# Nanobody mutations against an HdeA/HdeB family protein

A helical tryptophan, with its broad aromatic ring, is the most distinctive residue of this site on the target, an HdeA/HdeB family protein. The binder is a 122-residue nanobody (VHH). All structures and outcomes here are computed predictions, untested by experiment.

Target sequence: MRALMMGLIGLGLTSGMAAAQGMDPANCAQSAKVVMEAVQARKDGIPQARTERELRRVLDRNAGQQLAEWIYSLPADELTPEVGRSWKAQCEGQ

Starting nanobody: QVQLVESGGGLVQAGGSLRLSCAASGFIDSIFAMAWFRRAPGKEREFVAAIGTFLGNTFYTDSVKGRFTISRDHAKNTVSLQMNSLRPEDTAVYYCAAARMFDFEPEGFNYWGQGTRVTVSA

Computed backbone of the complex, before any changes:
């Protein structure tokens, strides 16, 4: 999570990315990286509440909460790159 | 774990309208997309429409674009399919489905309703 926080900040993600979702492929690719960092945090044993706080700080409050709930509700064997790809596909409107 | 219950099917004349509804219950936090599929007699299930539960983006198969509208009531965990300008080829059993990850193929959907029959007479 500590490295995830540094990476999330370094990716240039802003609260405006969540508001602009759907039609901006660059923002969707960037937020997919944030999704995969949260997946890695779960795989590393970071509690959901901690990942949620960091996601809410990087994204808007509701998007961060919903994203953490989704990622931590998945079966452990589904914590694969498909999670980020699914996020990106929905974000782009495909 | 997740239960889906469809309603709203019936018999309607061509050109008419029908609204399908699907209520989701159970462990819904893992659901990323909800969709409608349909199966005409003798055919495999085919994708009709989907809505993302996170961003609300909608997706439609080409043959229903402009005629069908998928929508979601987050507070009630309900997805609806408004079907306008119905044609005899829309006759099918319509299935509500939910997935933990985004997909358009039936194999990618983890939870299914029992289906509701729609018959469009000429």
């Amino acid at each position: 999570m500590r490295a995830l926080m540094m990476g999330l900040i370094g990716l240039g993600l802003t609260s405006g990315m969540a508001a602009a979702q759907g039609m901006d492929p660059a923002n969707c690719a960037q937020s997919a990286k944030v999704v995969m960092e949260a997946v890695q945090a779960r795989k590393d044993g970071i509690p959901q509440a901690r990942t949620e706080r960091e996601l809410r700080r990087v994204l808007d409050r509701n998007a961060g909460q919903q994203l953490a709930e989704w990622i931590y509700s998945l079966p452990a064997d589904e914590l694969t790159p498909e999670v980020g790809r699914s996020w990106k596909a929905q974000c782009e409107g495909q | 774990q997740v239960q889906l219950v469809e309603s709203g099917g019936g018999l309607v004349q061509a050109g008419g309208s029908l609204r399908l509804s699907c209520a989701a219950s159970g462990f819904i936090d893992s659901i990323f997309a909800m969709a409608w599929f349909r199966r005409a007699p003798g055919k495999e299930r085919e994708f009709v429409a989907a809505i993302g539960t996170f961003l609300g983006n909608t997706f439609y198969t080409d043959s229903v674009k402009g005629r069908f509208t998928i929508s979601r009531d987050h507070a009630k965990n309900t997805v609806s399919l408004q079907m306008n300008s119905l044609r005899p080829e829309d006759t099918a059993v319509y299935y509500c489905a939910a997935a933990r990850m985004f997909d358009f193929e039936p194999e990618g959907f983890n939870y299914w309703g029992q289906g509701t029959r729609v018959t469009v007479s000429a």

Numbering is sequential along each chain and follows no antibody scheme. The tryptophan is target W70, and the mostly helical site also includes W87, Q90 and the loop residues L74, P75 and E78. Each step mutates the parent sequence, meaning the best binder so far, and is compared with it. The starting nanobody has no reliably modelled position on the target.

## Step 1: R100K

The R100K variant is predicted to bind the target less tightly than the parent sequence. This CDR3 mutation keeps the positive charge but trades a guanidinium group for an amine. Neither version docks convincingly, so contacts cannot explain the loss.

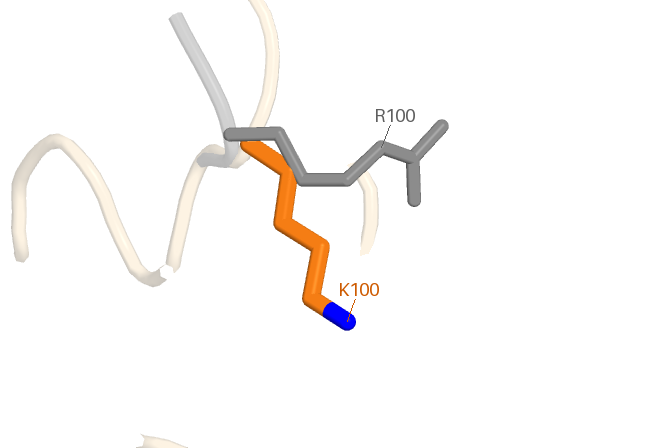
R100K, with the old binder laid onto the new pose, the old side chain gray and the new one orange; target residues, blue in close-ups, are too distant to appear here. Here and below, any dashes link polar atoms that lie close in one sampled model; the description keeps to bonds found in a majority of the models.

## Step 2: G52L

In predicted binding, the G52L variant underperforms the parent sequence. Leucine adds bulk and restricts the backbone at a CDR2 glycine. Either could disturb the loop, though there is no dependable pose to check this against.

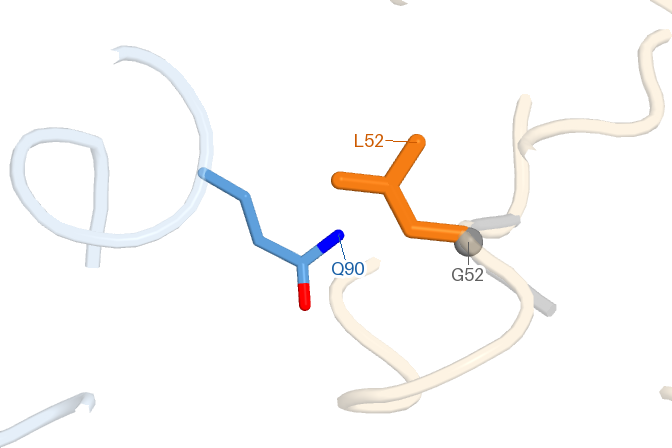
G52L and target Q90, with the old binder laid onto the new pose.

## Step 3: S30L

With S30L, the nanobody likely ranks below the parent sequence as a binder. A small polar side chain in CDR1 becomes a larger hydrophobic one. The placement remains uncertain, and so does the cause.

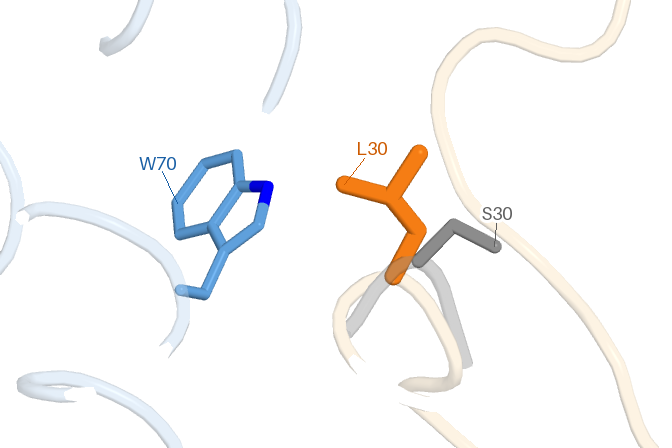
S30L and target W70, with the old binder overlaid on the new pose.

## Step 4: T53P

The T53P variant is dropped, as it is predicted to bind worse. Proline removes a backbone NH and constrains CDR2, which may be the cost, but neither complex is modelled well enough to tell.

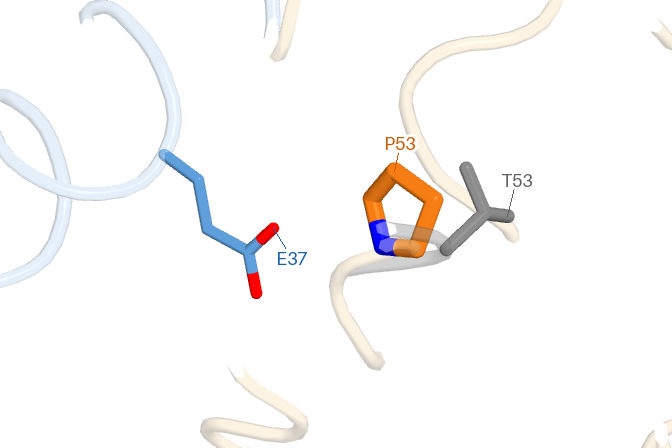
T53P and target E37, with the old binder overlaid on the new pose.

## Step 5: F32E

With F32E, predicted binding goes down. An aromatic ring in CDR1 gives way to a negatively charged carboxylate. No trustworthy contacts are available for either residue.

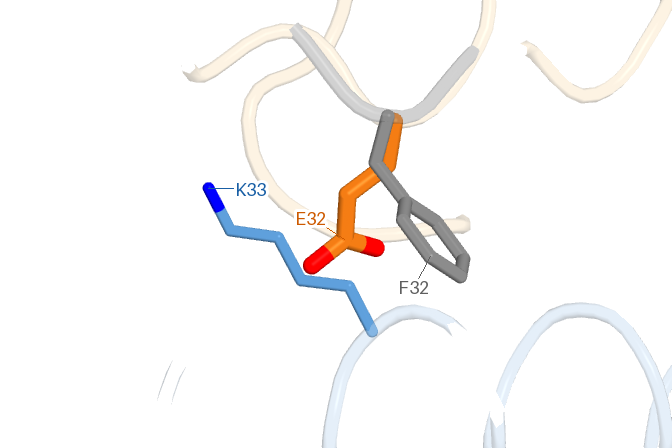
F32E and target K33, with the old binder superimposed on the new pose.

## Step 6: F32K

The modelled complex with the F32K variant is weaker than that with the parent sequence. The pose is again unresolved. Since both charges lose at this position, the likelier cause is removal of the hydrophobic ring. The starting nanobody remains the parent.

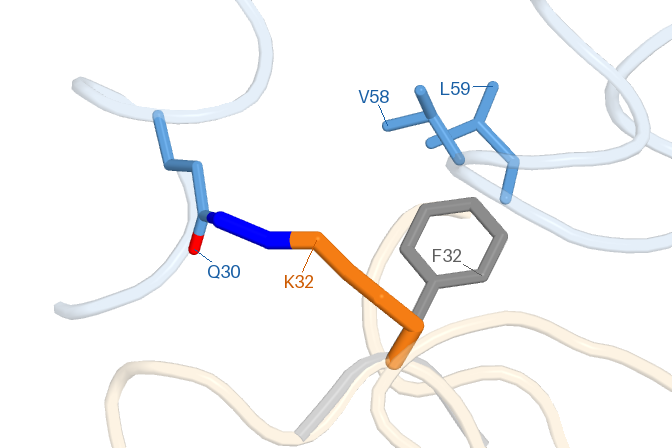
F32K and target Q30, V58 and L59, with the old binder superimposed on the new pose.

## Step 7: D29S

The D29S variant outperforms the parent sequence in predicted binding and is carried forward. The nanobody now takes a credible position, with S29 in CDR1 grazing target E69, W70 and S73. An aspartate here would put a negative charge near the carboxylate of target E69, so the neutral serine plausibly helps by relieving repulsion.

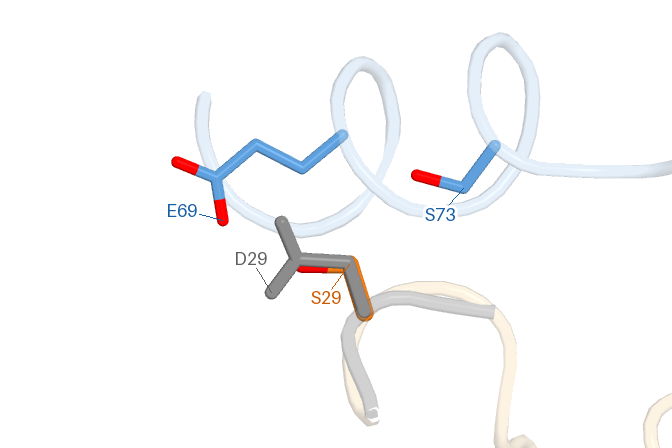
D29S beside target E69 and S73.

## Step 8: T53S

With T53S, the binder likely ranks alongside the parent sequence, which stays unchanged. Binder T53 only brushes target Q90, and serine, one methyl group smaller, makes similarly faint contact with target Q66 and Q90. A hydrogen bond from the backbone of binder F32 to target Q90 also disappears. Neither the methyl group nor that bond seems essential.

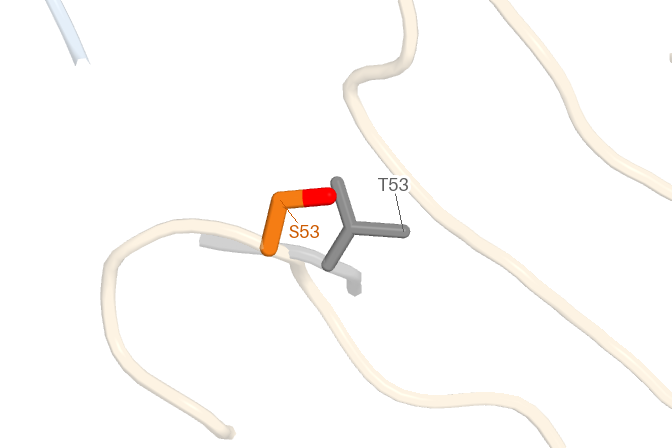
T53S, with no target residue near enough to draw.

## Step 9: F27V

The F27V variant brings no predicted gain or loss and is not kept. The F27 ring in CDR1 rests against target S73, whereas valine makes no lasting target contact. Binder S29 meanwhile gains a hydrogen bond to target S73. The ring's contact may be worth little, or the new bond may offset its loss.

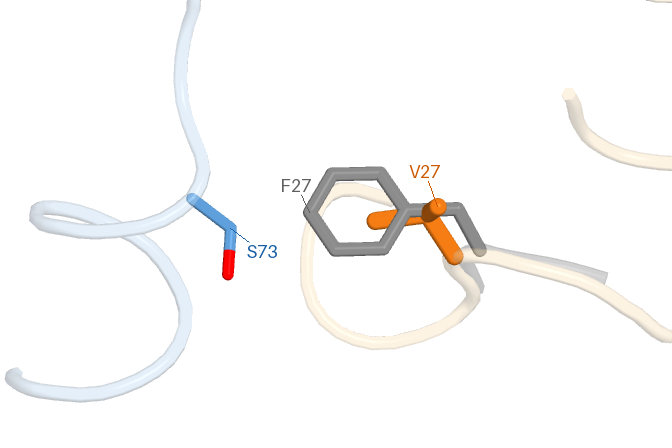
F27V beside target S73.

## Step 10: N57F

For N57F, computed binding falls. In the parent sequence, N57 in CDR2 lies against target Q90 and hydrogen bonds to its backbone. With phenylalanine, the nanobody can no longer be placed reliably. The ring is bulkier and lacks the amide's hydrogen bonding groups, which suggests that asparagine serves as a polar anchor. N57 stays.

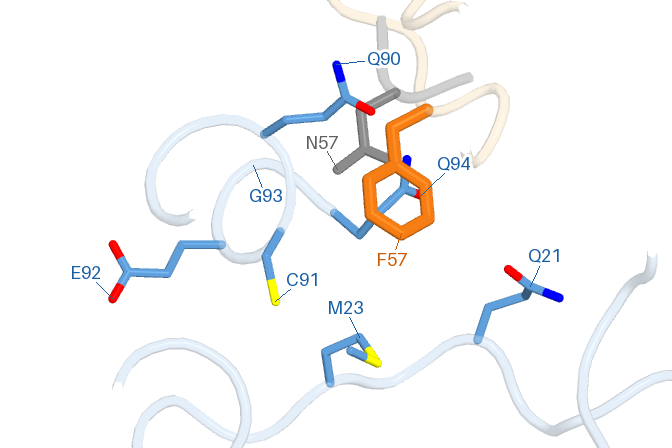
N57F among target Q21, M23 and the stretch from Q90 to Q94.

## Step 11: S30L

The S30L variant, now combined with D29S, is predicted to bind less tightly than the parent sequence. Binder S30 sits against target S73 while its backbone hydrogen bonds to target W70, and leucine leaves the pose in doubt. So close an approach may leave room only for a small side chain, which would also fit the loss in step 3.

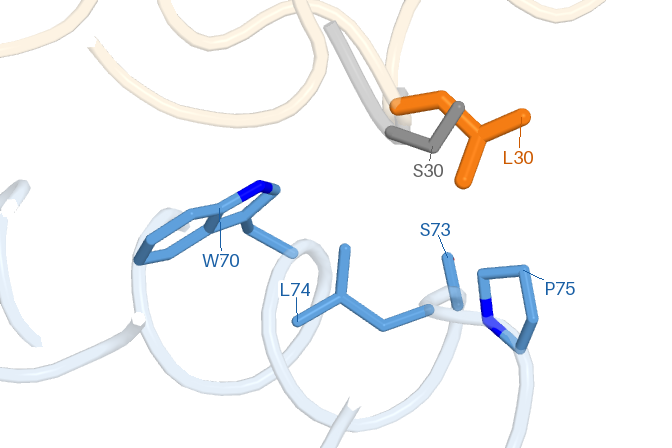
S30L with target W70, S73, L74 and P75.

## Step 12: A33L

In predicted binding, the A33L variant far outperforms the parent sequence and replaces it. Neither alanine nor leucine at this CDR1 position keeps in contact with the target. Elsewhere, binder F102 gains packing against target Q90, and the backbone of binder F32 loses its hydrogen bond to the same residue.

These contacts do not readily explain so large a gain. Leucine may fill space within the nanobody and support its binding loops, but that is an inference.

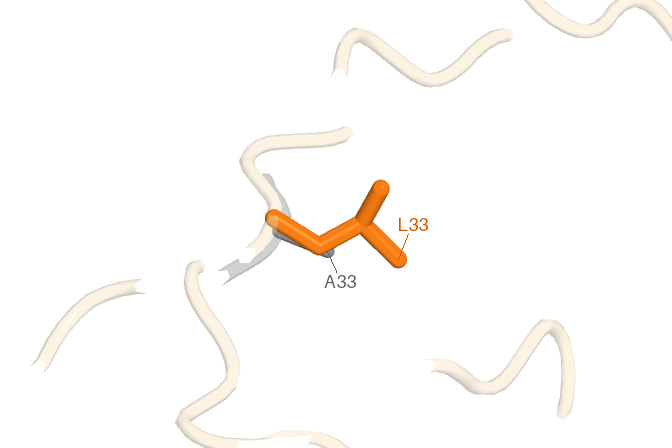
A33L, with no target residue within drawing distance.

## Step 13: M101T

With M101T, the binder likely ranks far below the parent sequence. M101 in CDR3 nestles among target L74, E82, V83 and S86, and threonine retains only the contact with E82. Short, branched and polar, it apparently cannot reach the hydrophobic side chains that the flexible methionine covers. New packing between binder L55 and target W87 does not make up the difference.

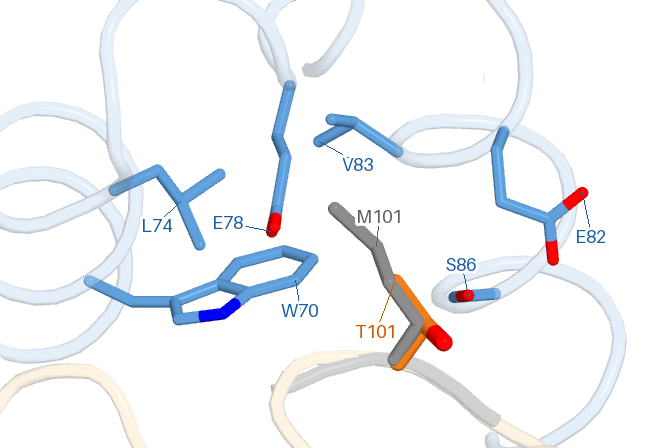
M101T with target W70, L74, E78, E82, V83 and S86.

## Step 14: M101R

The M101R variant is dropped, with far worse predicted binding. Arginine has the length that threonine lacks, yet it too touches only target E82, losing L74, V83 and S86. It forms no salt bridge despite the nearby glutamates. Together, the two mutations suggest that this patch needs a side chain that is both long and nonpolar.

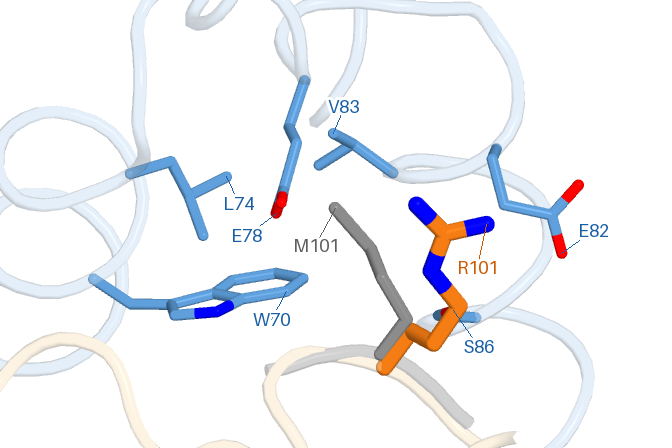
M101R with target W70, L74, E78, E82, V83 and S86.

## Step 15: F32I

With F32I, expected binding goes down. Binder F32 spans target W70, S86, W87 and Q90, and isoleucine keeps all of these except W87. Binder L55 also loses its packing and its backbone hydrogen bond with target Q90. Hydrophobicity alone seems insufficient here, probably because it takes the ring's reach to touch both tryptophans. F32 stays.

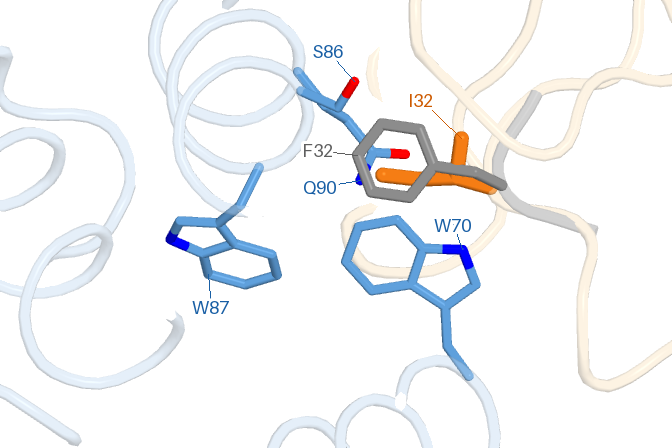
F32I against target W70, S86, W87 and Q90.

## Step 16: F54I

The complex with the F54I variant is predicted to be far tighter than that with the parent sequence, and the mutation is carried forward. F54 in CDR2 contacts target Q66, L67, W70 and W87. Isoleucine keeps these and adds target A63, although the position loses its backbone hydrogen bond to target Q90. Elsewhere, binder S29 gains a hydrogen bond and packing with target E69, and binder L55 settles against target W87.

The smaller, branched side chain may fit this hydrophobic surface better and let neighbouring residues move closer. The same substitution loses at position 32, so its value appears to depend on local shape.

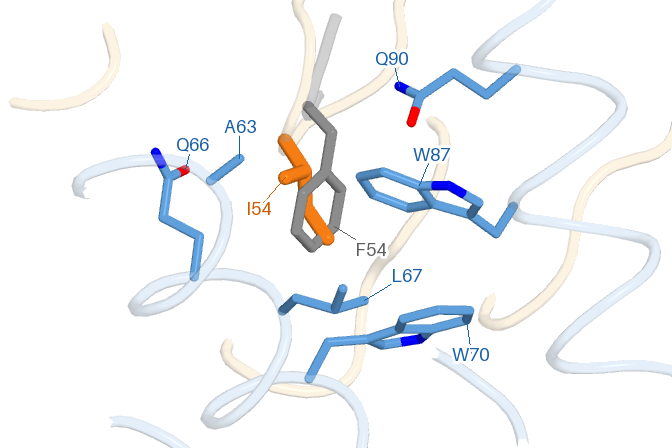
F54I among target A63, Q66, L67, W70, W87 and Q90.

## Step 17: F32V

The F32V variant underperforms the parent sequence in computed binding. Valine touches only target W70, giving up the ring's contacts with S86, W87 and Q90. The backbone of binder I54 gains a hydrogen bond to target Q90, which does not rescue the variant. With glutamate, lysine and isoleucine also losing, position 32 appears to need a large hydrophobic face.

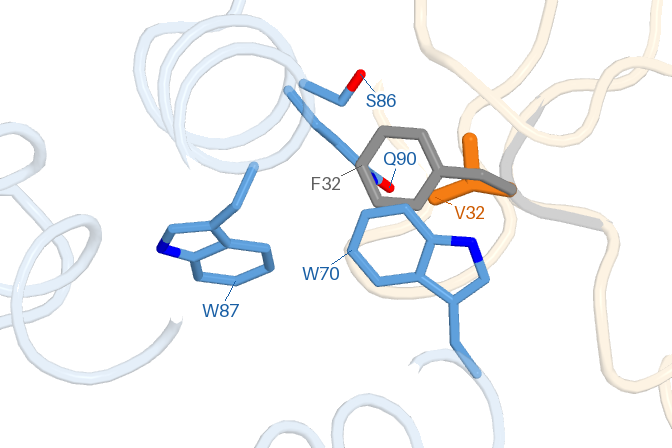
F32V with target W70, S86, W87 and Q90.

## Step 18: F27Y

With F27Y, the binder likely ranks level with the parent sequence, so F27 is retained. Tyrosine adds a hydroxyl to the ring and loses the contact with target S73 without finding another stable partner. As with valine in step 9, the loss has no evident cost, suggesting that this position is peripheral.

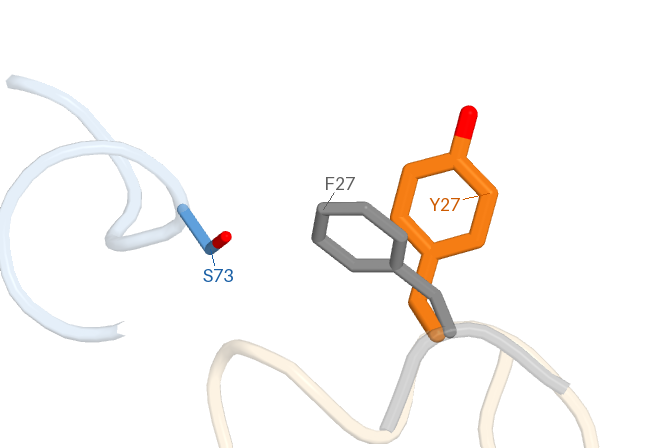
F27Y beside target S73.

## Step 19: R100K

For R100K on the current parent sequence, predicted binding goes down, and arginine stays. Both residues make a backbone hydrogen bond to target W70, a salt bridge with target E78 and contact with target L74. Lysine leans on target E78 in place of P75, while binder F104 gains contact with target Q94.

Arginine's flat guanidinium group may cover this target loop better than an amine does. As in step 1, preserving the charge is not enough.

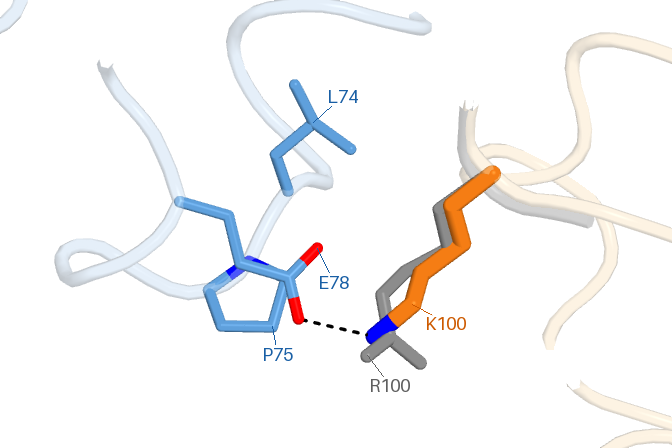
R100K with target L74, P75 and E78.

## The resulting design

The best design overall is D29S/A33L/F54I, which is predicted to bind far better than the starting nanobody and has a confidently modelled interface.

Final sequence: QVQLVESGGGLVQAGGSLRLSCAASGFISSIFLMAWFRRAPGKEREFVAAIGTILGNTFYTDSVKGRFTISRDHAKNTVSLQMNSLRPEDTAVYYCAAARMFDFEPEGFNYWGQGTRVTVSA

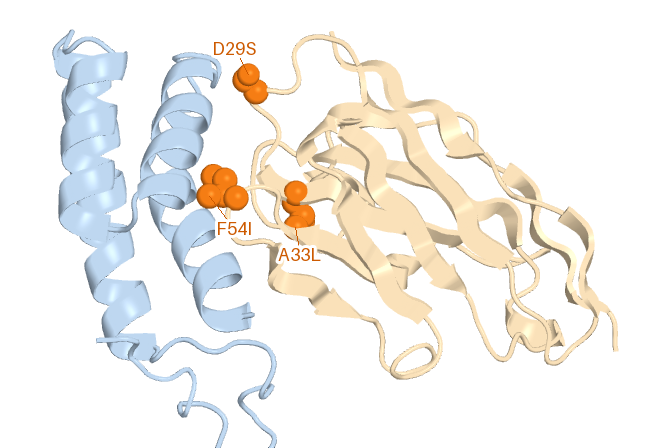
The whole final complex, with the target pale blue, the binder pale orange and the side chains of D29S/A33L/F54I as orange spheres.

## What this target wants from a binder

The predictions favor a hydrophobic centre fitted to target W70 and W87. Binder F32 and I54 each touch both tryptophans, with an aromatic ring preferred at 32 and a branched aliphatic side chain at 54. Binder L55 extends this surface over target W87, Q90 and C91. Leucine is favored over alanine at binder position 33, apparently for indirect support.

In CDR3, the predictions favor a long nonpolar side chain at 101, where methionine reaches target L74 and V83, and arginine at 100, which pairs with target E78 and covers L74 and P75. Binder F102 adds packing against target S86, A89 and Q90, though no mutation tests it.

Around this centre, compact polar residues fare best. Binder S29 hydrogen bonds to target E69, and the backbone of binder S30 to target W70. Binder N57 bonds to target Q94 and the backbone of Q90 and C91. Binder positions 27 and 53 tolerate the modest changes tried, without benefit.

The predictions argue against a negative charge at binder position 29, added bulk at 30, 52 or 57, proline at 53, charged or smaller residues at 32, lysine at 100, and polar or charged residues at 101.